Student: How does a binder grip a surface where a few hydrophobic groups lie among charged side chains and exposed backbone? That is the problem at this site on a DUF4435 domain-containing protein from Bacteroidota.

The target sequence is: MQILPECYGDTALIEMLEYKNPYHLYSISRVLTTLSDKRRKSQTLIGIIDNDKRKPEIYNEYIKEFETENMIRKKHPDRNHYLFILNPALEKFLFGAAEQADVDPAKYGFNNIEHLKKTCKNKNVQKNQNFKQFVNAIKQKKKSSCVKTLKNWLNELLGDDY

The starting minibinder, of 65 residues, is: NQEDYRQLKRWLPITRRKIRKHGFTDLIPEAAAVQRLLDAGQVEEARRRFLPLAREVIARRQAQQ

Backbone model:
Amino acid sequence: MQILPECYGDTALIEMLEYKNPYHLYSISRVLTTLSDKRRKSQTLIGIIDNDKRKPEIYNEYIKEFETENMIRKKHPDRNHYLFILNPALEKFLFGAAEQADVDPAKYGFNNIEHLKKTCKNKNVQKNQNFKQFVNAIKQKKKSSCVKTLKNWLNELLGDDY
Amino acid sequence: NQEDYRQLKRWLPITRRKIRKHGFTDLIPEAAAVQRLLDAGQVEEARRRFLPLAREVIARRQAQQ
Repeated sequence: MQILPECYGDTALIEMLEYKNPYHLYSISRVLTTLSDKRRKSQTLIGIIDNDKRKPEIYNEYIKEFETENMIRKKHPDRNHYLFILNPALEKFLFGAAEQADVDPAKYGFNNIEHLKKTCKNKNVQKNQNFKQFVNAIKQKKKSSCVKTLKNWLNELLGDDY
Repeated sequence: NQEDYRQLKRWLPITRRKIRKHGFTDLIPEAAAVQRLLDAGQVEEARRRFLPLAREVIARRQAQQ
């Protein structure tokens, strides 16, 4: 248990990027509650959350380490814990990644962010062929700085075992 | 930048106390340098140097387990 995505779409993305065993926590509050457990202070933990929702008080203990247009990385200064914050949310992150990779979301049935949002909220998103083909198209182009940054941050913090 | 300043004012003293408490005396000069940057209003540079310092303190405490 090292990668703690808040939603189904984030979890599916992490799995498609070939990181194993993301532990889906279903809400920002549960992500940050898990990150507040003092027994886990030394364990490398990475919460993945959206930026467009209210956050618990412990969020204010995290310090911005890096910021890009689509993602913010924060570190807790007293725990081996990190937050990757998708700005403003996963769907905008993926549309930005698609733009960078010259991938048209409409070819995969995502005519706007709301169509992608509906798909990402479905518990079966990891089996959705349109979603899988969309993310794979972005991934194969290797031109998305959003996806490259996400992978670089994960690899840095998780080490070679991933 | 007001956010970065507030965070550093909160966490730098805590980190410095842990450096002293655990005997990481070789880290004292870097902690003092971060403090001087913060006092001089160089908040972004203070933040950039603080985060590796905090990470090192965490790593050393973890190695003591």

Tutor: It has to cover the hydrophobic groups while offering partners to any polar ones it shields from water. All structures and binding changes here are computed predictions, unconfirmed by measurement.

Student: Binder I14, in helix 1, has no steady contact with the target. Could you help me understand how I14V affects recognition?

Tutor: Predicted recognition looks essentially the same. Valine also stays off the target, although binder I58 gains contact with target N80. The start remains the running best.

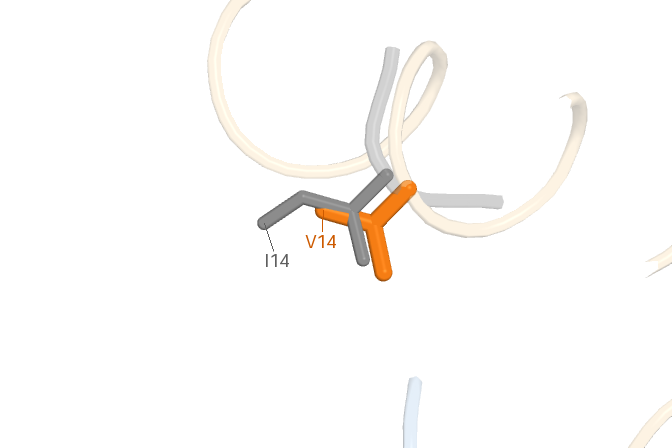
I14V has no target residue nearby; close-ups show old side chains in gray, new ones in orange and any target residues in blue. Each close-up shows one of several predicted models, with close polar atoms joined by dashes; the description keeps to bonds found in a majority of the models.

Student: Binder V43, in helix 3, also lies off the interface. Tell me whether V43L gains or loses affinity.

Tutor: It loses a great deal of predicted affinity, and no reliable bound arrangement emerges. Target contacts don't explain this; perhaps the larger leucine disturbs the binder's own packing.

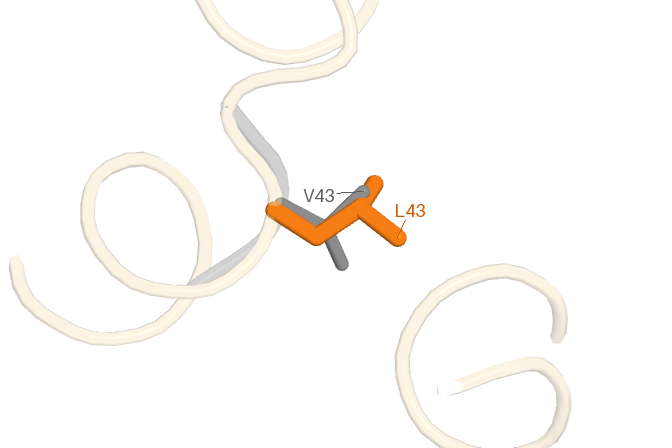
V43L is overlaid on the earlier pose, with no target residue nearby.

Student: Q7, in helix 1, hydrogen-bonds to the backbone of target N60 and Y62 and rests against I63. Does Q7V weaken or strengthen binding?

Tutor: It sharply weakens predicted binding, leaving the binder's placement uncertain. Valine is short and has no amide, so it presumably forfeits those hydrogen bonds.

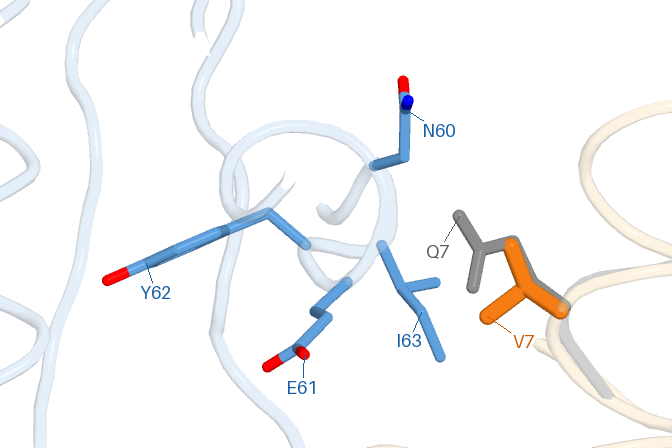
Q7V is overlaid on the earlier pose beside target N60, Y62 and I63.

Student: Tell me plainly whether Q7M, replacing that same glutamine, helps or harms binding.

Tutor: It harms predicted binding, though less severely. Methionine lies against target N60, E61 and I63 without the hydrogen bonds. Its length probably preserves some packing, but cannot stand in for the amide.

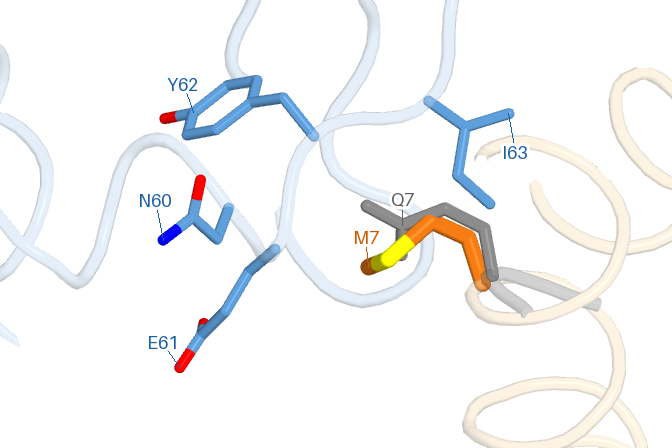
Q7M is shown with target N60, E61, Y62 and I63.

Student: R55, in helix 3, forms a salt bridge with target E156, touches K75 and sits near the like-charged R73. I need a binder at least as good as the running best. Does R55W clear that bar?

Tutor: No, it is predicted to fall far short, with no dependable docking. Losing the salt bridge and adding a bulky ring likely outweigh any relief from repulsion.

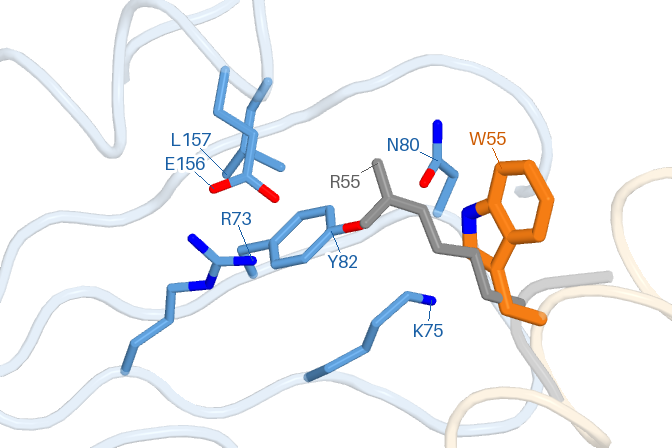
R55W is shown with target R73, K75 and E156.

Student: W11, in helix 1, lies against target E61, H76, P77 and D78 and hydrogen-bonds to the E61 backbone. I wonder what W11K does to recognition.

Tutor: Modelled recognition suffers badly, and the complex becomes uncertain. A flexible, charged lysine probably cannot cover the surface that the flat indole spans.

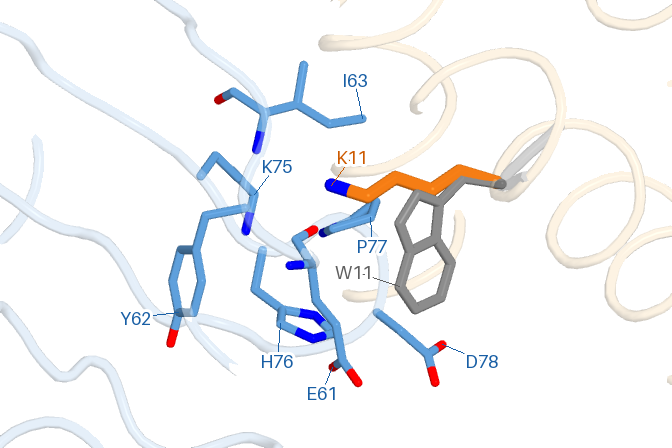
W11K is overlaid on the earlier pose beside target E61, H76, P77 and D78.

Student: Its neighbour R10 touches target E61 and forms a salt bridge with it. Does the R10F mutant gain or lose affinity?

Tutor: Neither; predicted affinity is about unchanged, and the edit is not kept. Phenylalanine makes no lasting target contact, which suggests this salt bridge is dispensable.

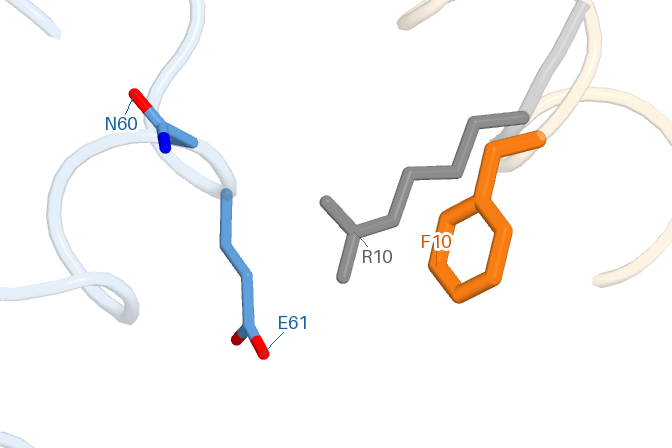
R10F is shown with target N60 and E61.

Student: In binder helix 3, F50 contacts target I63 and P77, I58 contacts target D78 and R79, and R61 grazes target D78. Do F50M, I58Q and R61Y together weaken or strengthen binding?

Tutor: They greatly weaken computed binding, and the new contacts cannot be trusted. Lost hydrophobic packing is plausible, but no single edit can take the blame.

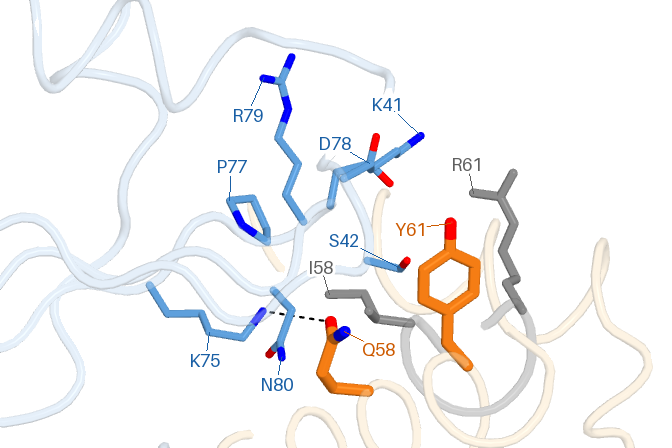
I58Q and R61Y are shown with target P77, D78, R79 and N80.

Student: Binder Q62, near the end of helix 3, touches target S42 and hydrogen-bonds to its backbone. Plainly, does Q62L help or harm?

Tutor: Neither, really, in the prediction. Leucine keeps the contact without the hydrogen bond, so that bond seems to contribute little.

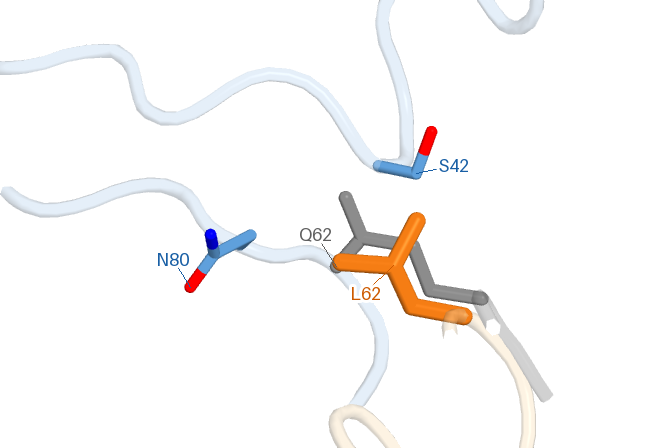
Q62L is shown with target S42 and N80.

Student: Binder Q7, F50 and L51 all meet target I63. Q7 also bonds to the target backbone, while F50 reaches target P77 and L51 target E65. Does a mutant with Q7W, F50W and L51H at least match the running best?

Tutor: No, it is expected to fall far short, with no convincing bound position. Larger rings may crowd this patch, and the glutamine's amide is gone, but the effects cannot be separated.

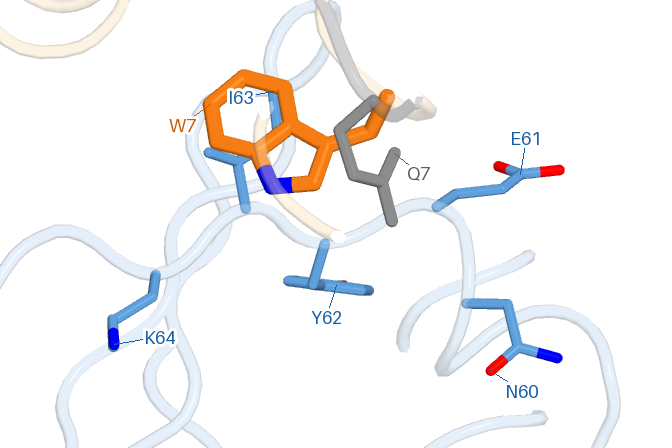
Q7W is overlaid on the earlier pose beside target N60, Y62 and I63.

Student: Returning to binder Q62 and its backbone bond with target S42, how does Q62E affect recognition?

Tutor: Predicted recognition looks much the same. Glutamate touches and hydrogen-bonds to S42, and its charge apparently brings no net benefit.

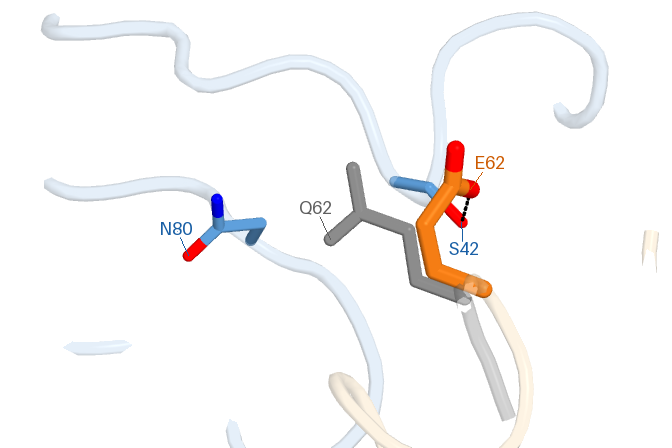
Q62E is shown with target S42 and N80.

Student: Binder W11 spans target E61 and the loop from H76 to D78. Tell me whether W11Y gains or loses affinity.

Tutor: It loses heavily in predicted affinity and cannot be placed with confidence. With lysine also failing, the position seems to need tryptophan's size and shape, beyond simply an aromatic ring.

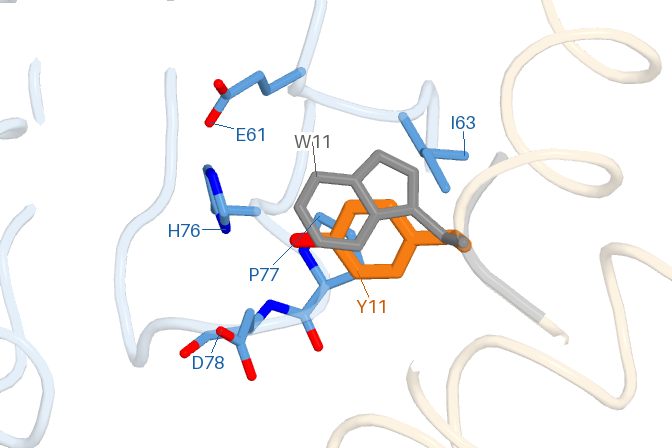
W11Y is overlaid on the earlier pose beside target E61, H76, P77 and D78.

Student: L51, in helix 3, sits against target I63 and E65. Does L51W weaken or strengthen binding?

Tutor: It weakens modelled binding, and the docking is unsettled. The indole may be too large for this spot. The start is still the running best.

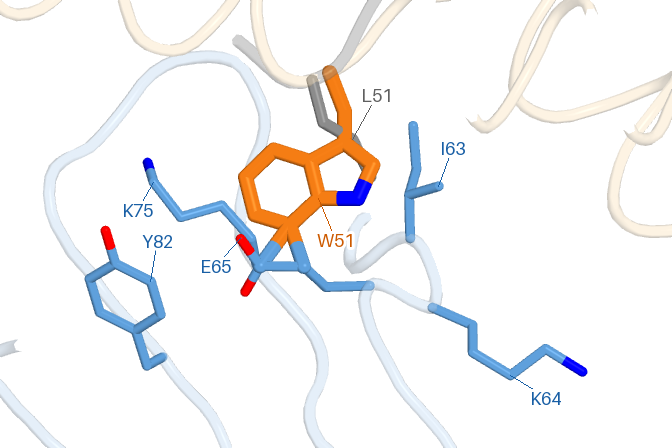
L51W is shown with target I63, E65, K75 and Y82.

Student: Binder I14 and I28, the latter in helix 2, lack steady target contacts. R47, in helix 3, touches target I63 and hydrogen-bonds to the K64 backbone. Tell me plainly whether I14V, I28A and R47K together help or harm.

Tutor: They help predicted binding, and all three enter the running best. Lysine keeps arginine's contacts, while V14 and A28 stay off the target. Binder I58 gains contact with target N80, and W11 loses its hydrogen bond to target E61. I14V alone gives that N80 contact without benefit, so the contacts don't explain the gain, and no one edit earns the credit.

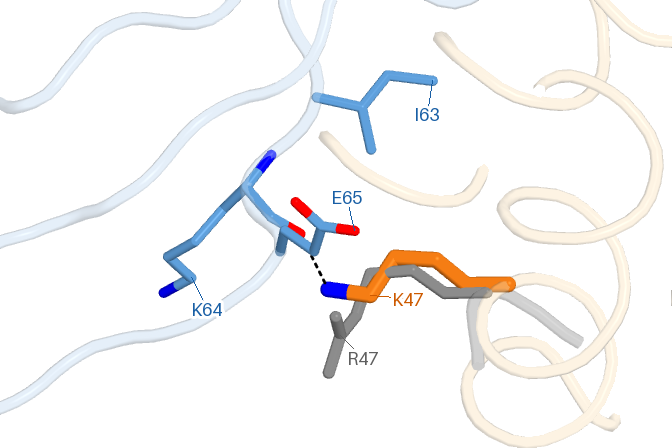
R47K is shown with target I63, K64 and E65.

Student: L51Q replaces the leucine lying against target I63 and E65. I need something at least as good as this new running best. Does it qualify?

Tutor: No, it falls far short in the prediction, without a reliable complex. Taken with the tryptophan result, this suggests a need for a hydrophobic side chain of moderate size.

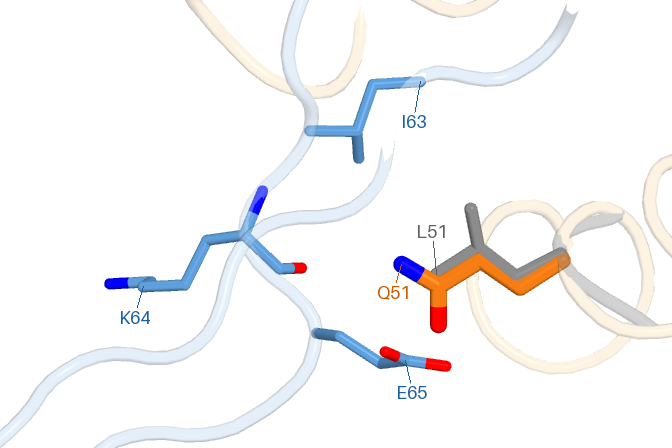
L51Q is overlaid on the earlier pose beside target I63, K64 and E65.

Student: Binder D4, early in helix 1, makes no stable target contact. Could you explain the effect of D4E on recognition?

Tutor: Predicted recognition improves, and the edit joins the running best. Glutamate just brushes target K64. Its extra length may bring opposite charges closer, though no salt bridge is evident.

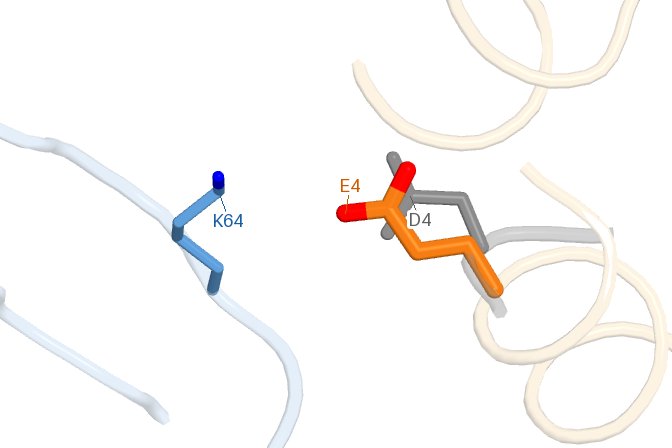
D4E is shown with target K64.

Student: Binder Q62 still touches target S42 and bonds to its backbone. Does Q62A gain or lose affinity?

Tutor: It gains predicted affinity and is kept. Alanine only grazes S42. Since leucine and glutamate make little difference, small size may be the advantage, although those edits belong to an earlier running best.

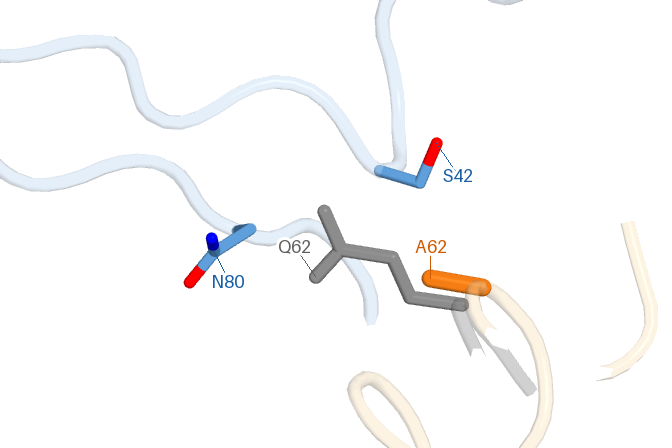
Q62A is shown with target S42 and N80.

Student: Which design is best overall?

Tutor: The one carrying D4E, I14V, I28A, R47K and Q62A, which is predicted to bind far better than the start, with a confidently modelled interface.

Its sequence is: NQEEYRQLKRWLPVTRRKIRKHGFTDLAPEAAAVQRLLDAGQVEEAKRRFLPLAREVIARRAAQQ

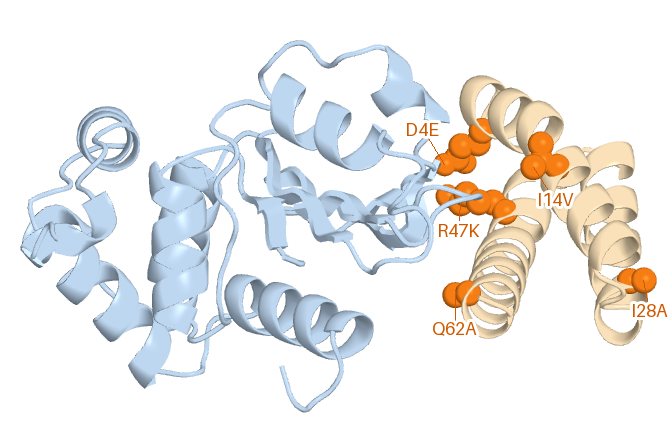
The final complex shows the target in pale blue and the binder in pale orange, with side chains changed from the start as orange spheres.

Student: What does this target want from a binder?

Tutor: The predictions favor hydrophobic cover over target I63 and P77, with polar anchors around it. On the binder, that means glutamine at 7 for backbone hydrogen bonds, tryptophan at 11 for broad packing, leucine at 51, and arginine at 55 facing target E156. Binder F50, A54 and I58 complete the packing, though none is tested alone, and either lysine or arginine at 47 reaches the target K64 backbone.

At the edges, they favor glutamate at binder position 4 and a small alanine at 62, while the R10 salt bridge appears optional. They argue against removing the amide at 7, shrinking the ring at 11, putting bulky or polar groups at 51, trading R55 for a large aromatic, or enlarging V43, even though it lies off the interface.